Fitting a nanobody to ferrous iron transport protein A

How does a binder cover greasy side chains when charged ones stand right beside them? This site on ferrous iron transport protein A from Coprothermobacter has a helical leucine set among acidic and basic residues, next to a largely nonpolar loop and strand. Shielding such a surface from water usually pays, but burying an unpartnered charge is costly.

The target sequence was: MTGKTETCYSFTVQTLNVHLSDLREGTTAKVRSIVGPKWFRERILELGLLPGITVTVVKKTPLGGPVVVEFLTQRLALSRKEAHWIHVDVLS

The starting nanobody, 116 residues long, was: QLQLVESGGGLVQAGGSLRLSCTASGSTFVMGWFRQGPGKEREFVAYIPTRSGRTYYADSVKGRFTISRDNAKNTLYLQMNSLKSEDTAVYYCAAISDEDLSSAVWGKGTRVTVSS

A model of the two together, with the target as the first chain:
């Protein structure tokens, strides 16, 4: 008798739309997708902040100032609006 | 939809060399290689923007691996020299299409095993 019983998950995992701008200092995440104007997406991709790349928030300037992130051993300063265009999956 | 097909994986002894290929079915903005070792998360290896052709490497492969692209064949290469057991992984081709700059398309992967 082949009783292949898989427990159905009783909860629905909603796709969280976490933005890089939402992360606290010290948080590491993986880039999921990049939105915003074409010029921004092209620039970010040219710099190597690609879907699948791990990025860490190293500094958030107070009063809505820039977010400094680190990836591929380089640092990049992003406005909060720019960081908002980068969707991420938090690694914990 | 853009599709990527990798090839060139196999078994190779430490210190040896292997060349991976990835053919894209359409126009790309950037292409790159990632890898996933046993029990590890997928990690970056190298990438190359299609227009500029500038190459970028993870520190762990710098000086040993060379990424290149043949634009006429729409094919990405990874020349892997001085292979180490730590390079054992499934290697994935990734690309960003010119039509959708927001997310990556991934190949199915090609397995590289480096024996000691």
């Amino acid at each position: 008798m082949t009783g292949k019983t898989e427990t159905c998950y009783s909860f629905t995992v909603q796709t969280l739309n976490v933005h890089l701008s939402d992360l606290r200092e010290g948080t590491t995440a993986k880039v999921r997708s990049i939105v915003g104007p074409k010029w921004f997406r092209e620039r970010i991709l040219e710099l190597g902040l690609l879907p699948g790349i791990t990025v860490t928030v190293v500094k958030k300037t107070p009063l809505g100032g820039p977010v400094v992130v680190e990836f591929l051993t380089q640092r990049l300063a992003l406005s909060r609006k720019e960081a908002h265009w980068i969707h991420v999956d938090v690694l914990s | 939809q853009l599709q990527l097909v990798e090839s060139g994986g196999g078994l190779v002894q430490a210190g040896g060399s292997l060349r991976l290929s990835c053919t894209a079915s359409g126009s790309t903005f950037v292409m790159g290689w990632f890898r996933q070792g046993p029990g590890k998360e997928r990690e970056f290896v190298a990438y190359i923007p299609t227009r500029s052709g500038r190459t970028y490497y993870a520190d762990s492969v710098k000086g040993r691996f060379t990424i290149s692209r043949d634009n006429a064949k729409n094919t990405l290469y990874l020349q892997m020299n001085s292979l180490k057991s730590e390079d054992t992984a499934v290697y994935y081709c990734a690309a960003i299409s010119d039509e959708d700059l927001s997310s990556a398309v991934w190949g199915k992967g090609t397995r590289v095993t480096v024996s000691s």

Residues are numbered sequentially along each chain, not by an antibody convention. All structures and outcomes here came from computation, not experiment. Each trial made one substitution in the current lead, the best design up to that point.

The first trial, I96L, altered the binder's Ile96, which rested against target Leu45 and Pro51. Under this substitution, predicted binding was worse. No reliable pose emerged, so contacts could not explain why moving a branch point mattered.

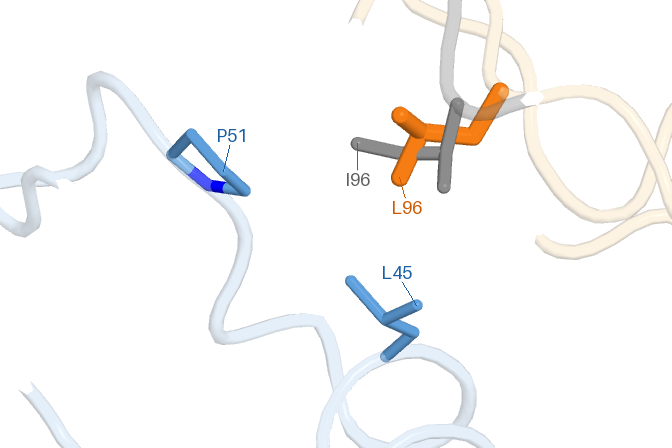
I96L beside target Leu45 and Pro51, with the old side chain in gray, the new one in orange and target residues in blue. In every panel, a dashed line is a polar contact in that particular model; the text counts only contacts that most of the models share.

L101V shortened the binder's Leu101, which lay against the target's helical Lys38, Arg41, Glu42 and Leu45. Introduced into the starting design, it produced a large loss in predicted binding. The variant could not be placed with confidence, but valine may be too short to reach Leu45 and the hydrocarbon stems of its charged neighbors.

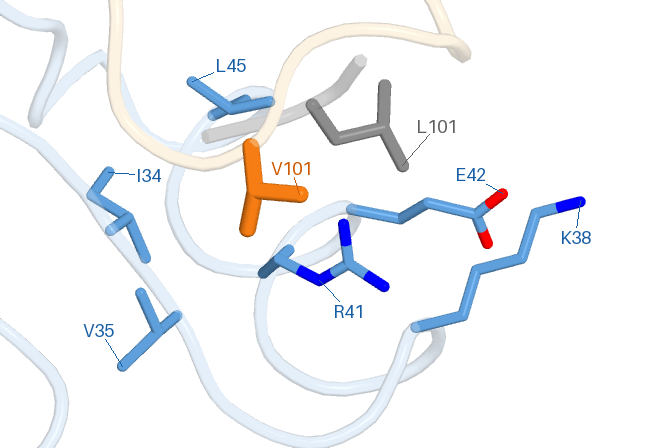
L101V laid onto the earlier design's pose, with target Ile34, Val35, Lys38, Arg41, Glu42 and Leu45.

L101W offered the same helical patch a tryptophan in place of leucine. The binder ended up with weaker modelled binding. Its pose was again uncertain, leaving it only a guess that the broad, rigid ring fitted poorly there.

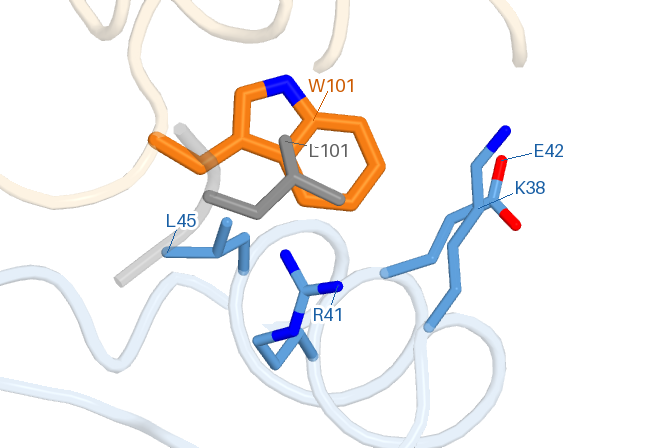
L101W with target Lys38, Arg41, Glu42 and Leu45.

I96V trimmed a carbon from the isoleucine touching target Leu45 and Pro51. In this binder, it greatly improved predicted binding, and the variant became the current lead. Val96 kept the Leu45 contact and, in this model, let go of Pro51. Taken with the leucine result, this suggested a tight space suited to a small side chain branched near the backbone.

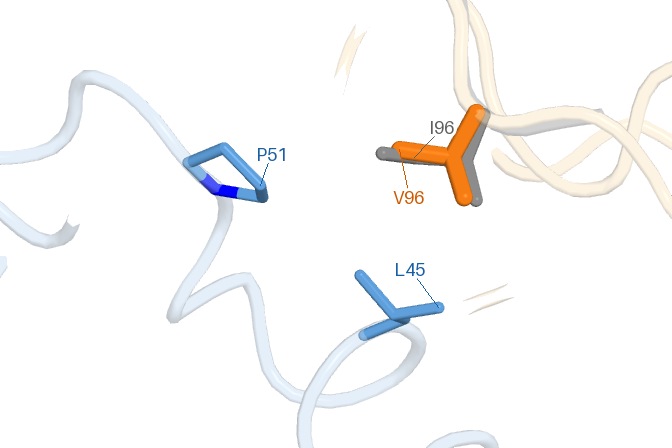
I96V with target Leu45 and Pro51.

Next came A104I, enlarging a binder alanine that sat against the target's loop residue Pro51. Relative to the current lead, computed binding deteriorated sharply. Ile104 still touched Pro51, but binder Arg42 and Ser102 lost their backbone hydrogen bonds with target Lys30 and Ile34, and binder Phe34 left target Gly52. The added bulk may have wedged the surfaces apart.

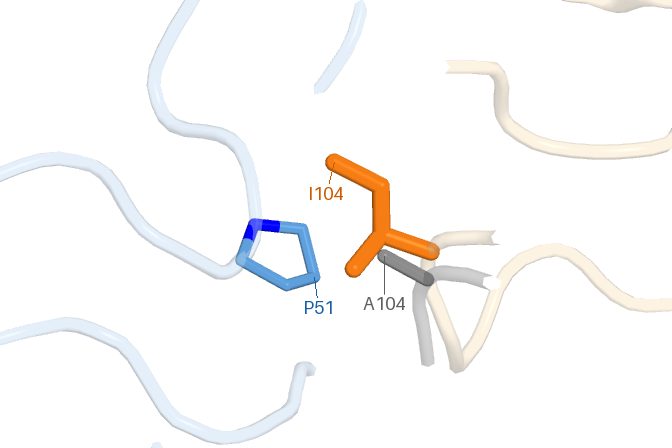
A104I with target Pro51.

Y47N replaced the binder's Tyr47, which leaned on target Gly48 and Leu50 and hydrogen-bonded to the backbone of Glu46, Leu47 and Gly48. The predicted consequence for binding was a loss. Asn47 kept the Gly48 bond and the Leu50 contact. Elsewhere, binder Val30 and Tyr56 gained contacts, while the salt bridge from binder Glu41 to target Lys30 disappeared. A short polar amide probably covered this nonpolar loop less well.

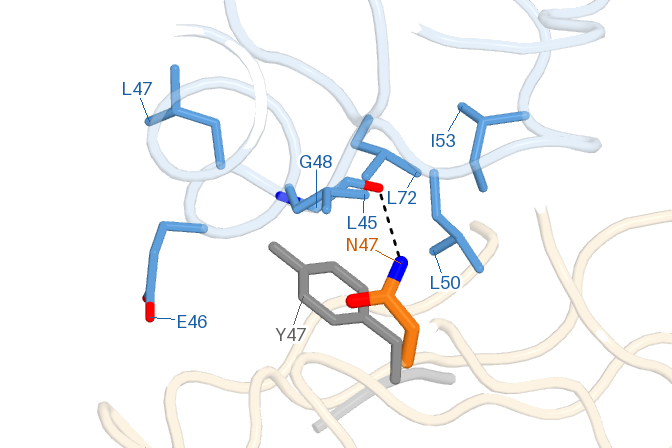
Y47N among target residues including Glu46, Leu47, Gly48 and Leu50.

P49M changed the binder's Pro49, which touched target Glu46. Under this substitution, predicted binding was better, and it joined I96V in the current lead. Met49 still met Glu46, and binder Tyr56 gained a hydrogen bond to that residue's backbone. Binder Tyr47 traded its earlier hydrogen bonds for one to the backbone of target Pro51 and reached Ile53. Replacing the rigid proline may have let its neighbors settle more comfortably.

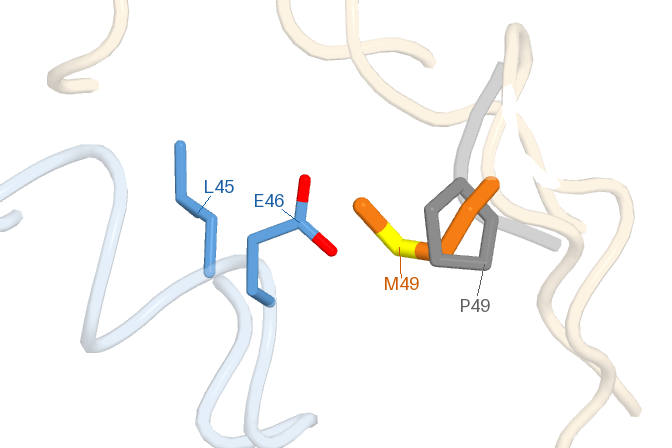
P49M with target Leu45 and Glu46.

L101E put a negative charge where leucine had met target Lys38, Arg41, Glu42 and Leu45. In the current lead, it produced a large drop in computed binding. Glu101 formed a salt bridge with Lys38 but also lay against the like-charged Glu42, and the packing with Arg41 and Leu45 was gone. Binder Asp100 lost a backbone hydrogen bond with Arg41 too. Repulsion and lost nonpolar contact likely outweighed the new ion pair.

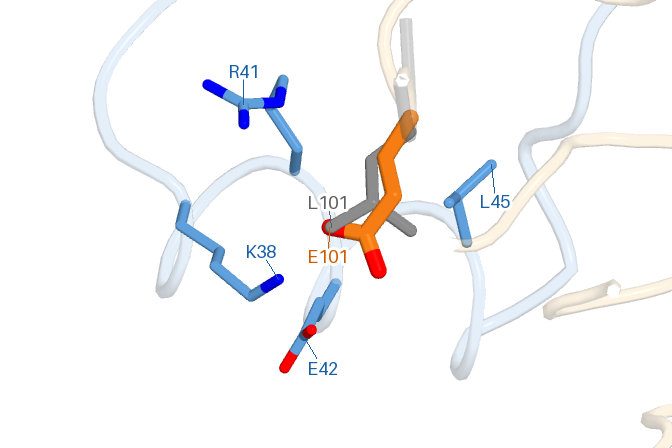
L101E with target Lys38, Arg41, Glu42 and Leu45.

A104I was then tried with Met49 in place, the alanine still resting on target Pro51. The binder ended up binding worse in the prediction. Ile104 kept that contact and nothing changed elsewhere, so the contacts gave no explanation, though crowding remained plausible.

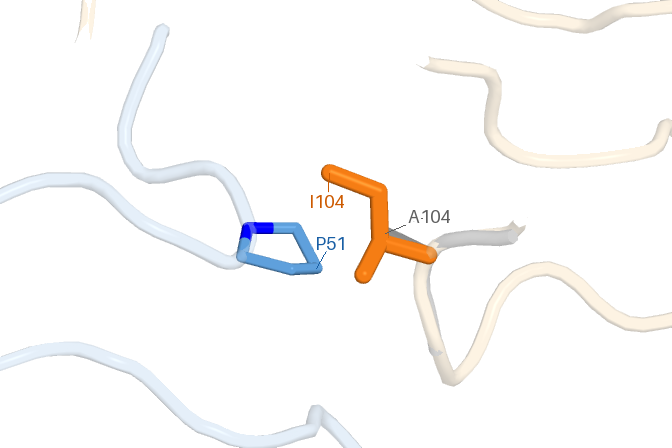
A104I beside target Pro51.

F29Y added a hydroxyl to the binder's Phe29, whose ring lay across target Glu42, Leu45 and Glu46. It had no appreciable effect on predicted binding, and phenylalanine stayed. Tyr29 kept those contacts and added a hydrogen bond to Glu46, which perhaps only replaced bonds that both groups could make with water.

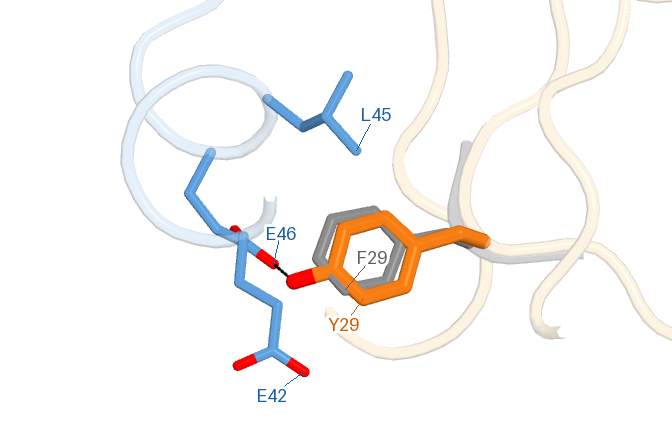
F29Y with target Glu42, Leu45 and Glu46.

Y47K swapped in lysine for the tyrosine that now touched target Leu50 and Ile53 and bonded to the Pro51 backbone. Against the current lead, modelled binding deteriorated severely. There was no trustworthy pose to inspect, but a charge would presumably be expensive to bury against such nonpolar neighbors.

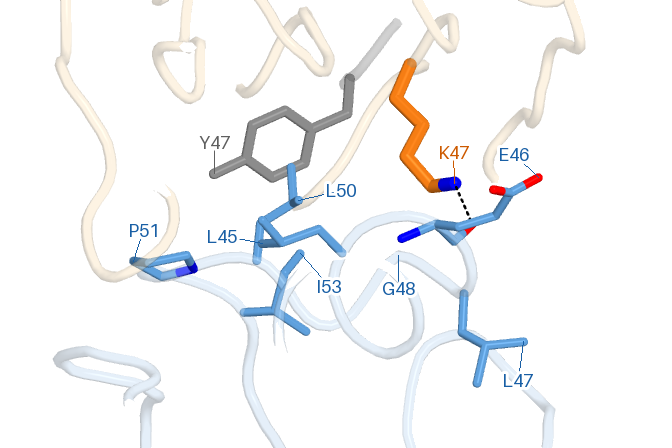
Y47K among target residues including Gly48, Leu50, Pro51 and Ile53.

Y47M exchanged the same tyrosine, beside target Leu50 and Ile53, for methionine. The predicted consequence was a gain in binding, and the substitution entered the current lead. Met47 nestled against target Gly48, Leu50 and Ile53 without a hydrogen bond. Binder Phe34, Met49 and Ser102 picked up contacts with target Ile53, Leu45 and Arg41, respectively, while binder Val96 lost a renewed contact with Pro51 and Asp100 its bond to Arg41. Flexible nonpolar cover seemed to matter more here than hydrogen bonding, which also fitted the asparagine and lysine results.

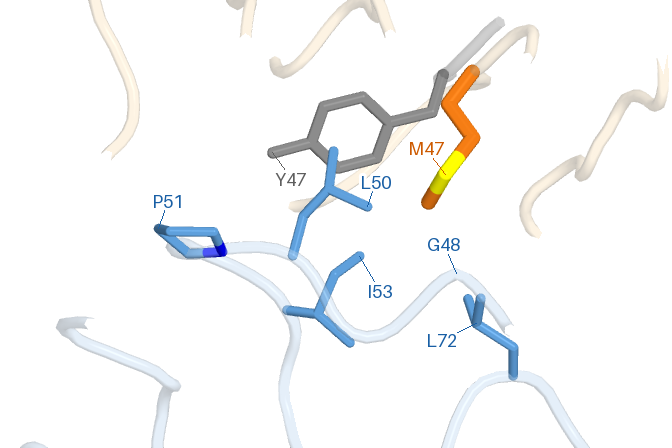
Y47M with target Gly48, Leu50, Pro51, Ile53 and Leu72.

S102R replaced a binder serine that hydrogen-bonded to target Arg41 and, through both backbone and side chain, to the backbone of Ile34. Under this substitution, computed binding was essentially unaffected, so serine was retained. Arg102 preserved the backbone pairing and lay along the like-charged Arg41, to which binder Asp100 bonded again. These new contacts may have offset the repulsion and the missing serine bonds.

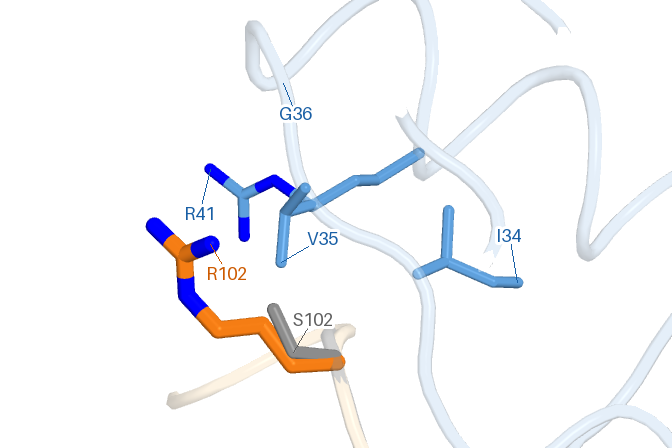
S102R with target Ile34, Val35, Gly36 and Arg41.

A104H set a histidine ring where the alanine's methyl group met target Pro51. Introduced into the current lead, it produced a large loss in predicted binding. His104 still touched Pro51, so the contacts alone did not account for the drop. As with isoleucine, a shortage of room was the likeliest reading.

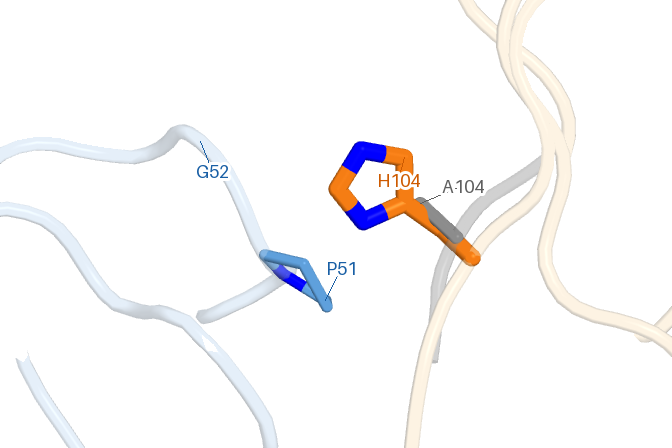
A104H with target Pro51 and Gly52.

Y56E altered the binder's Tyr56, which touched target Leu47, Gly48 and Leu72 and hydrogen-bonded to the backbone of Glu46 and Leu47. The binder was predicted to bind about as well as before, and the current lead kept its tyrosine. Glu56 made no lasting contact with the target. Binder Met47, Met49 and Ser102 gave up some contacts, while Val96 and Trp106 reached target Pro51 and Gly52, a shift that may have compensated.

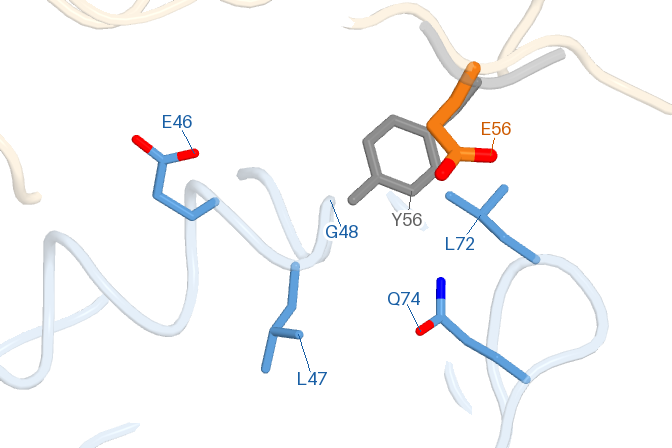
Y56E with target Glu46, Leu47, Gly48, Leu72 and Gln74.

L101Y placed tyrosine where leucine rested on target Lys38, Arg41, Glu42 and Leu45. In this binder, it impaired modelled binding. Tyr101 touched the same residues, leaving no obvious cause, though together with the tryptophan result it hinted that flat rings matched this patch less well than leucine did.

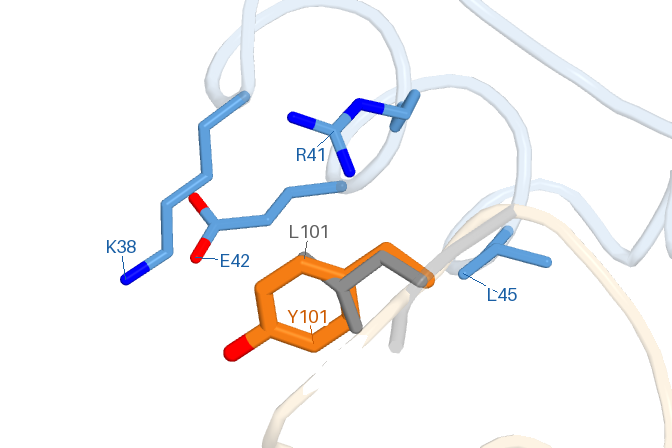
L101Y with target Lys38, Arg41, Glu42 and Leu45.

The best design overall carried I96V, P49M and Y47M. It had a confidently modelled interface and was predicted to bind far better than the start.

Its sequence was: QLQLVESGGGLVQAGGSLRLSCTASGSTFVMGWFRQGPGKEREFVAMIMTRSGRTYYADSVKGRFTISRDNAKNTLYLQMNSLKSEDTAVYYCAAVSDEDLSSAVWGKGTRVTVSS

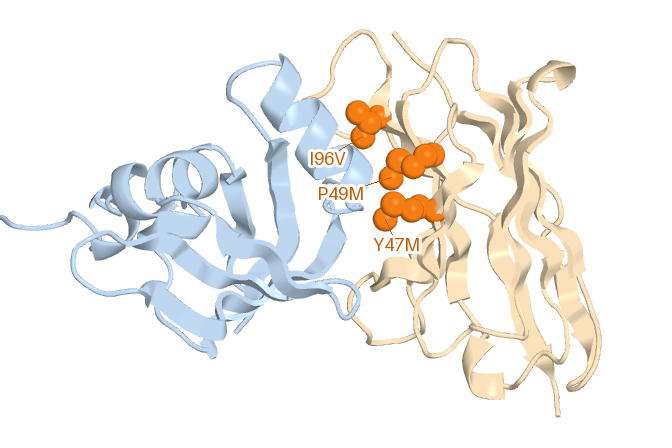
The whole final complex, with the target in pale blue, the binder in pale orange and the side chains of Met47, Met49 and Val96 as orange spheres.

For this target, the predictions favored uncharged, nonpolar side chains of closely matched size. On the helix around target Leu45, that meant leucine at binder position 101, compact valine at 96, methionine over proline at 49, and either phenylalanine or tyrosine at 29. Along target Leu50, Pro51 and Ile53, they favored methionine at 47 and a small alanine at 104. Binder Phe34, Phe44 and Arg42 also contacted the target but were never varied, while positions 56 and 102 tolerated the charged replacements tried. The predictions argued against asparagine or lysine at 47, extra bulk at 96 or 104, and a shorter, aromatic or acidic side chain at 101, even when it offered a salt bridge.